Student: The target is a Lactobacillales protein containing a ribosomal protein eL8/eL30/eS12/Gadd45 domain: MIEEQKVLNLLGMATRAGKLTTGEDLSLKEIRNQSAKIVIVATDASENTKKKVSDKCSYYEIPFIIHFTRSELSQAIGRERTICTITDKGFGKKFRELLSI

The starting binder is a nanobody: QWQLVESGGGLVQAGGSLRLSCTASGFTLSSYINGWYRQTAGNEREWVAFITPSGDTVYADSVEGRFTISRDNAKNTVYLQMNSLKPEDTAVYYCAAQSGGFRRGARFDYWGQGTPVTVSS

The predicted pose of the binder on its target:
Amino acid sequence: MIEEQKVLNLLGMATRAGKLTTGEDLSLKEIRNQSAKIVIVATDASENTKKKVSDKCSYYEIPFIIHFTRSELSQAIGRERTICTITDKGFGKKFRELLSI
Amino acid sequence: QWQLVESGGGLVQAGGSLRLSCTASGFTLSSYINGWYRQTAGNEREWVAFITPSGDTVYADSVEGRFTISRDNAKNTVYLQMNSLKPEDTAVYYCAAQSGGFRRGARFDYWGQGTPVTVSS
Repeated sequence: MIEEQKVLNLLGMATRAGKLTTGEDLSLKEIRNQSAKIVIVATDASENTKKKVSDKCSYYEIPFIIHFTRSELSQAIGRERTICTITDKGFGKKFRELLSI
Repeated sequence: QWQLVESGGGLVQAGGSLRLSCTASGFTLSSYINGWYRQTAGNEREWVAFITPSGDTVYADSVEGRFTISRDNAKNTVYLQMNSLKPEDTAVYYCAAQSGGFRRGARFDYWGQGTPVTVSS
């Protein structure tokens, strides 16, 4: 079972720690260079965005999930975004535990 | 009215240990995410460790295995035990108490004034 509020709180913590990359171009860069530890894409992101990010995460073996609306992600991180990329090993481990992936 | 006060900084030889303390007054520390950050001259403040209200901890890669964050709720105090110190750990260390989200009207961030730590080679 996903503990949704804990995951959203952890997104806020990652943001405060400077360990969150957002935006498609920067996230794809972090995926390609293996700095990305987990990627979360909004459920209401465009299908093109979902496919592009999903394909890159699969190719580079980066954990990936489509979860939370744009609104939920944006409230958690304090700005309007549809892609949240975690770039820290410790945060990555905690996200994987909470999301059971 | 509200206040966070760091202490325990100083000069230490590489390989040594220090314990930083941060005591809150005017609010309950365990109602927030408690964190330690550090800053060197000319650089942005860098996150070091977090402890949540429930006691879960997360560490920056550079300190994991060497530093331990803990909290004593009765003393309204958060600690950073720093072991196996390196010259690269030299910085001003700040404690913070931060709300978990960025919700409008419910966001609070409290910061201490900082305590300097110097690790000599």

Numbering each chain sequentially, how does it sit?

Tutor: Binder I33, F50 and T52 gather around target M13, while binder W47, F50 and V58 meet target F91. The CDR3 loop engages target R16 through Q98, S99, F102 and D109. All structures and outcomes here are computed, by comparing predicted interfaces, rather than measured. Each candidate makes swaps in the best binder so far, the reference.

Student: What is your verdict on V to S at position 58, where valine rests against target G90, F91 and K94?

Tutor: Very unfavourable; predicted binding drops sharply. No reliable pose emerges, perhaps because serine cannot supply valine's nonpolar cover.

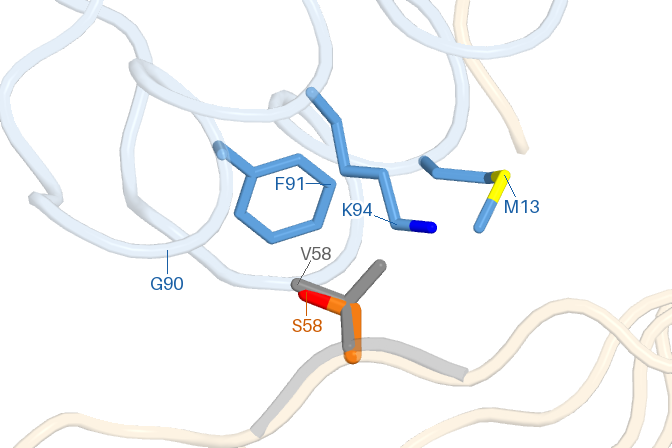
V to S at position 58 near target M13, G90, F91 and K94, with the old side chain gray, the new orange and the target blue. In every panel, a dashed line is a polar contact in that particular model; the text counts only contacts that most of the models share.

Student: Binder R103 only grazes target Q75. Is R to K at position 103 worth it?

Tutor: Not for binding; little change is expected. Lysine brushes target Q5 and Q75, apparently just as peripheral. The reference stays.

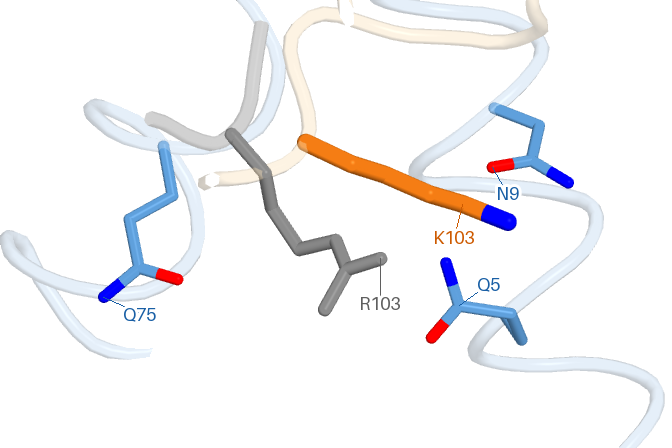
R to K at position 103, with target Q5, N9 and Q75.

Student: Does G to L at position 100 sacrifice binding? Glycine skims target N9, G12 and R16.

Tutor: No, predicted strength improves, and this becomes the reference. Leucine settles against N9, which probably outweighs losing the salt bridge from binder D109 to R16.

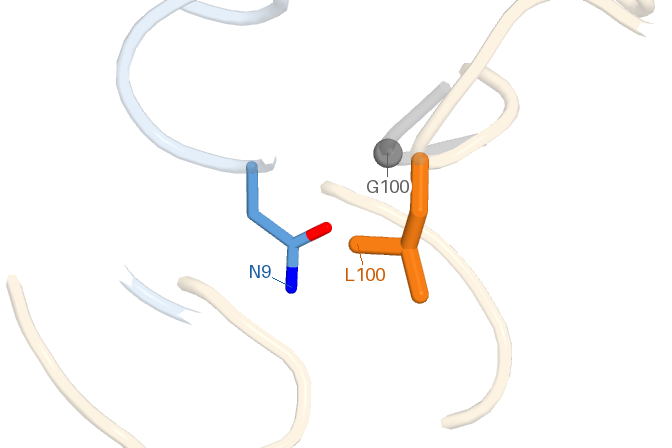
G to L at position 100, with target N9.

Student: Binder T52 leans on target M13. Would T to F at position 52 beat the reference?

Tutor: Probably not; it is predicted to fall far short. There is no convincing pose, suggesting too little room for a ring.

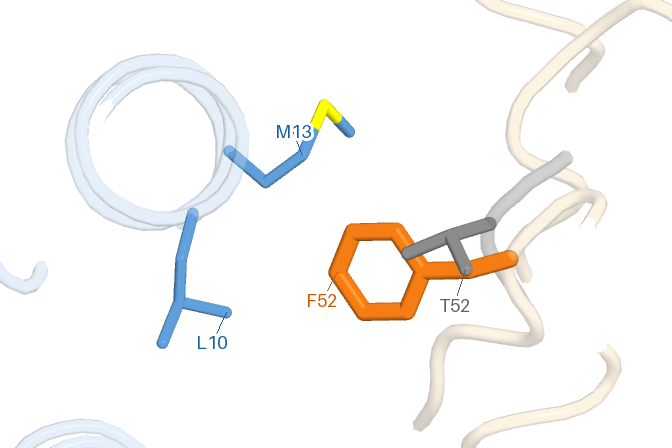
T to F at position 52, with target L10 and M13.

Student: Explain the effect of D to S at position 56, T to E at 57, L to W at 100 and F to V at 102. The originals respectively salt-bridge target K6, make a backbone hydrogen bond with K94, touch N9, and cover R16, A76, I77 and G78.

Tutor: Together they severely erode predicted binding. No dependable pose remains; disturbing so many contacts may be responsible, but no single swap can be blamed.

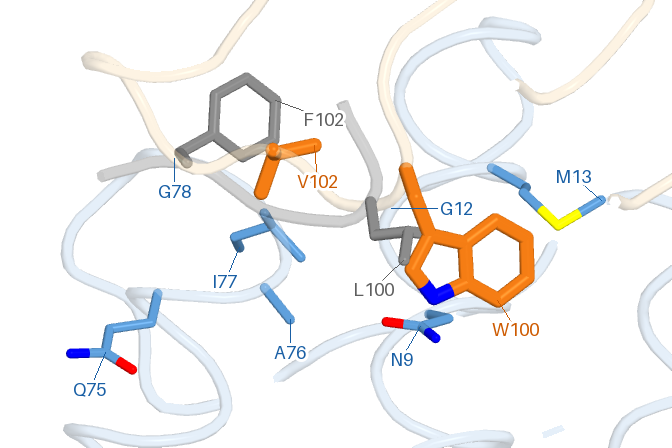
F to V at position 102 and L to W at 100, with target N9, G12, M13 and Q75 through G78.

Student: How do you judge Q to G at position 98, S to P at 99, L to G at 100 and F to L at 102? Q98 touches target R16, S99 hydrogen-bonds to it, L100 meets N9, and F102 covers R16 and A76 through G78.

Tutor: Unfavourable; modelled binding goes down. The pose moves, binder positions 98 to 100 lose steady contact, and L102 only brushes target Q5 and N9. Binder A106 and F108 pick up R16, apparently without compensating.

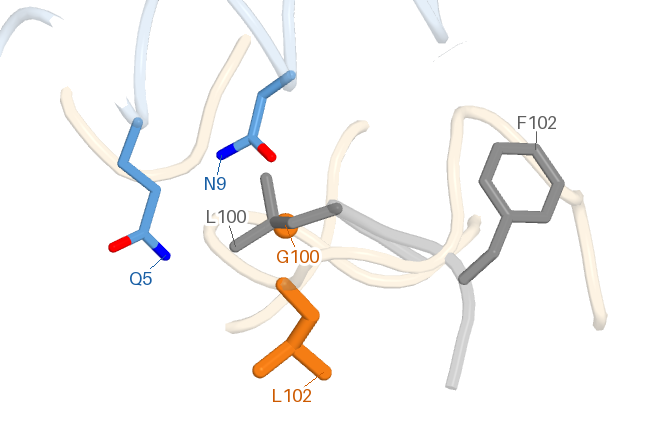
F to L at position 102 and L to G at 100, with target Q5 and N9.

Student: Is it worth combining F to L at position 50, Y to D at 59, F to W at 102 and D to I at 109? F50 lies against target M13, A17 and F91, F102 covers its same patch, Y59 grazes G90, and D109 grazes R16.

Tutor: Probably not; binding is predicted to fall steeply. Without a trustworthy pose, contacts cannot explain why.

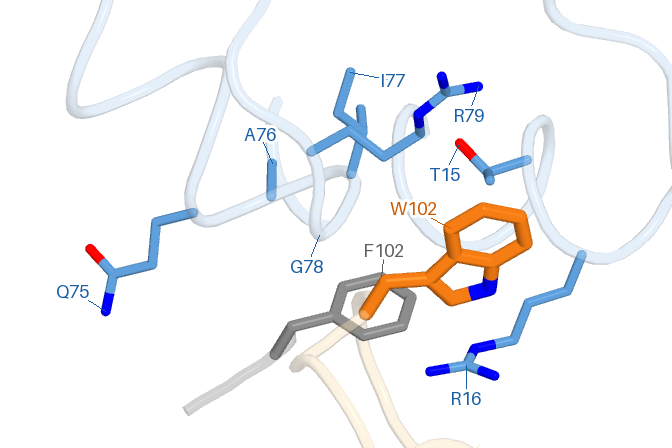
F to W at position 102, with target T15, R16 and Q75 through R79.

Student: Does F to Y at position 102 alone, beside target R16 and A76 through G78, cost strength?

Tutor: No, predicted strength is about preserved, and the reference stays. Tyrosine keeps I77 and G78, so the ring may suffice, though binder R107 now sits near the likewise positive R16.

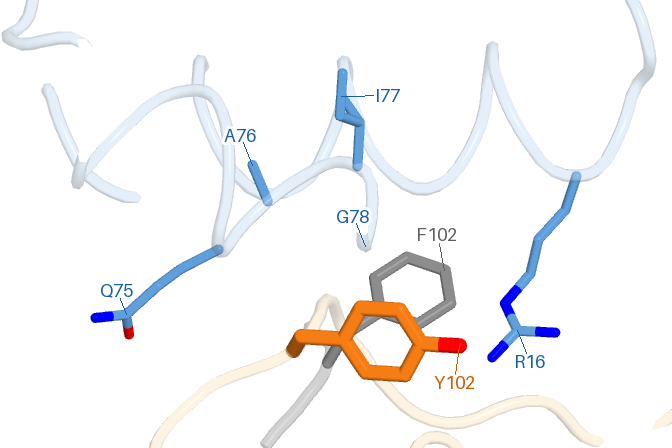
F to Y at position 102, with target R16 and Q75 through G78.

Student: Would F to I at position 50 with T to W at 57 beat the reference? F50 contacts target M13, A17 and F91, and T57 has its backbone bond to K94.

Tutor: Probably not; expected binding is far weaker. Isoleucine loses A17, tryptophan loses the hydrogen bond, and binder R107 nears target R16. Any of these could contribute.

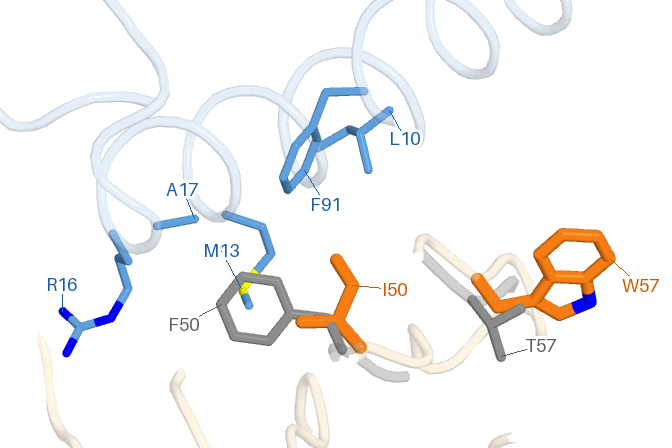
F to I at position 50 and T to W at 57, with target L10, M13, R16, A17 and F91.

Student: Briefly, what do Q to W at position 98 and F to P at 102 do? Both originals touch target R16, and F102 also A76 through G78.

Tutor: They boost predicted binding, giving a new reference. The binder repositions, W98 spans target M13 and R16, P102 has no stable contact, and binder S99 loses its bonds to R16. Tryptophan's broad face may compensate, but neither swap is isolated.

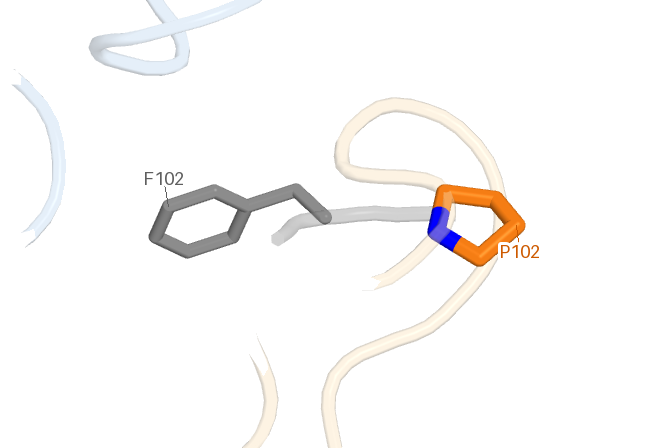
F to P at position 102, with no target residue close enough to draw.

Student: Your verdict on T to I at position 52, L to T at 100, R to I at 103 and D to W at 109? These currently meet target M13, touch N9, graze Q75 and salt-bridge R16, respectively.

Tutor: Strongly unfavourable for predicted binding. I52 keeps M13 and I103 stays peripheral, but T100 scarcely reaches N9, W109 meets R16 without a charge, and binder W98 leaves M13. These losses plausibly add up.

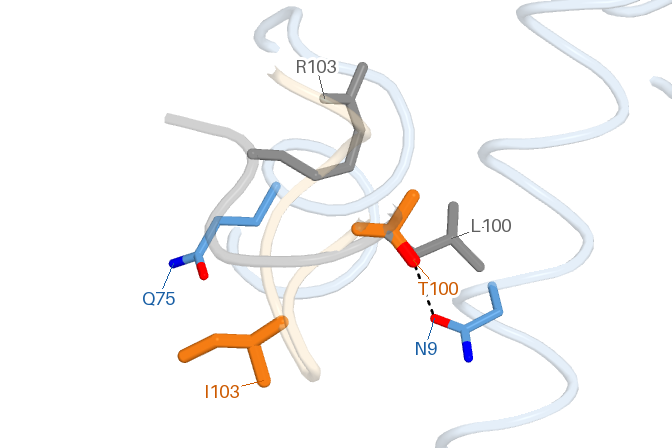
R to I at position 103 and L to T at 100, with target N9 and Q75.

Student: Binder S99 now lacks a steady partner. Is S to P at position 99 worthwhile?

Tutor: Not for binding; no real change is expected, so the reference stands. Proline also lacks a partner. Binder R103 gains target I77 and G78 but approaches positive R16, effects that may cancel.

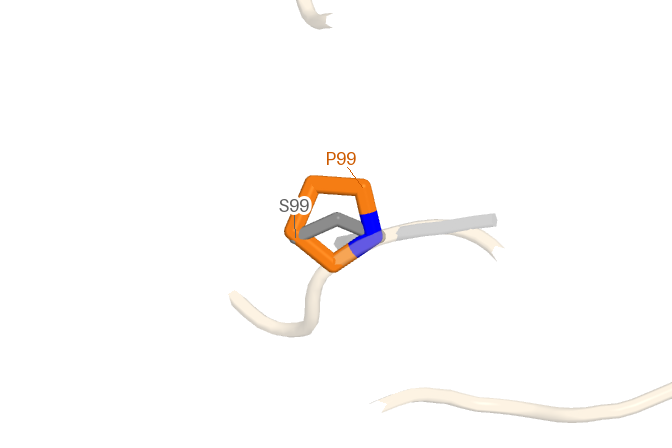
S to P at position 99, with no target residue close enough to draw.

Student: Do W to G at position 98 and L to A at 100 sacrifice strength? W98 covers target M13 and R16, and L100 meets N9.

Tutor: Yes, predicted strength falls. The smaller residues merely skim R16 and N9, probably losing more than binder S99 recovers through a backbone bond to R16.

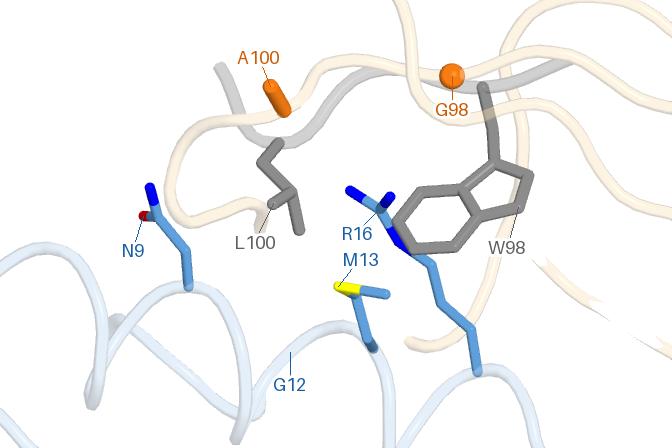
W to G at position 98 and L to A at 100, with target N9, G12, M13 and R16.

Student: Would I to L at position 33, W to Q at 98, S to P at 99 and G to Q at 101 beat the reference? I33 touches target M13, W98 touches M13 and R16, and the others have no steady contact.

Tutor: Most likely, yes; predicted binding improves, making this the reference. L33 keeps M13, Q98 keeps R16, P99 makes a backbone hydrogen bond with R16, and Q101 brushes target Q5, N9 and R16. Binder P102 now nestles against target G12, A76 and I77. The loop may be better seated, though the credit belongs to the combination.

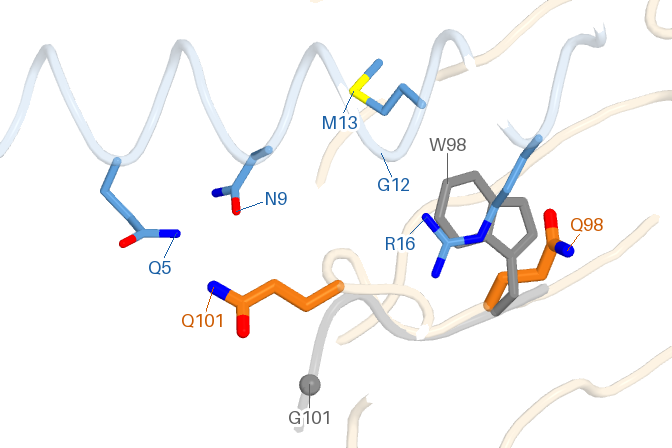
W to Q at position 98 and G to Q at 101, with target Q5, N9, G12, M13 and R16.

Student: How do L to W at position 33 and R to Y at 103 change binding? L33 rests on target M13, while R103 has no lasting contact.

Tutor: They greatly erode it, by prediction. W33 reaches target L10 and M13, and Y103 covers A76 through G78. The pose changes, and despite further gains, binder T52, T57 and L100 lose their holds on M13, K94 and N9. Added bulk may displace better contacts.

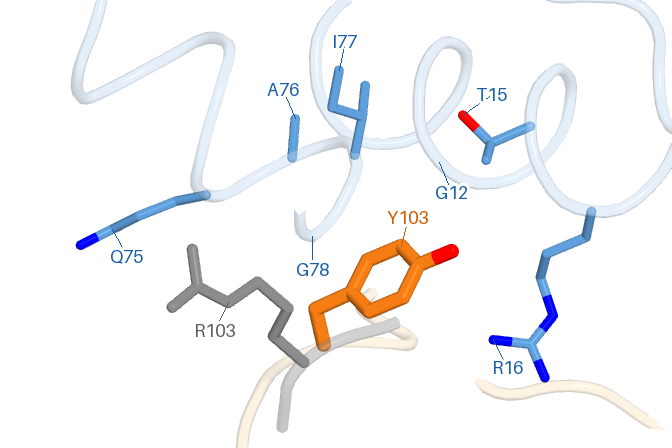
R to Y at position 103, with target G12, T15, R16 and Q75 through G78.

Student: What verdict would you give T to Y at position 52, where threonine touches target M13?

Tutor: Very unfavourable; computed binding plunges. Tyrosine reaches target N9 and M13, so contacts alone don't explain it, but crowding would fit phenylalanine's result too.

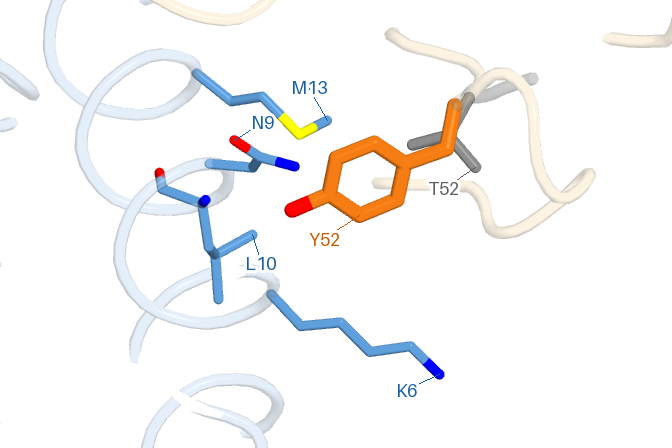
T to Y at position 52, with target K6, N9, L10 and M13.

Student: Which design comes out best?

Tutor: The one that differs from the start by L33, P99, L100, Q101 and P102: QWQLVESGGGLVQAGGSLRLSCTASGFTLSSYLNGWYRQTAGNEREWVAFITPSGDTVYADSVEGRFTISRDNAKNTVYLQMNSLKPEDTAVYYCAAQPLQPRRGARFDYWGQGTPVTVSS

It is predicted to bind far better than the start, with moderate confidence in its interface.

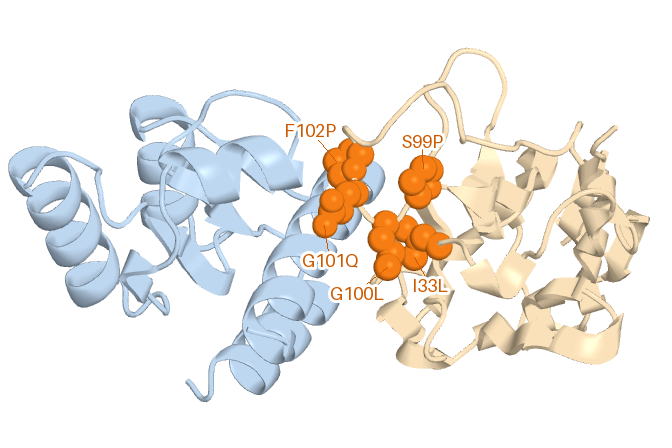
The final complex, with the target pale blue, the binder pale orange and changed side chains as orange spheres.

Student: So what does this target want?

Tutor: The predictions favor nonpolar cover over target M13, A17 and F91, from aromatic W47 and F50 and aliphatic L33 and V58, with a small threonine at 52 and binder T57's backbone bond to target K94. In CDR3, they favor leucine at 100 against target N9, and the combination of Q98 and P99 engaging target R16 with compact P102 against G12, A76 and I77. They disfavor aromatic rings at 52, serine at 58, and shrinking 98 and 100 together.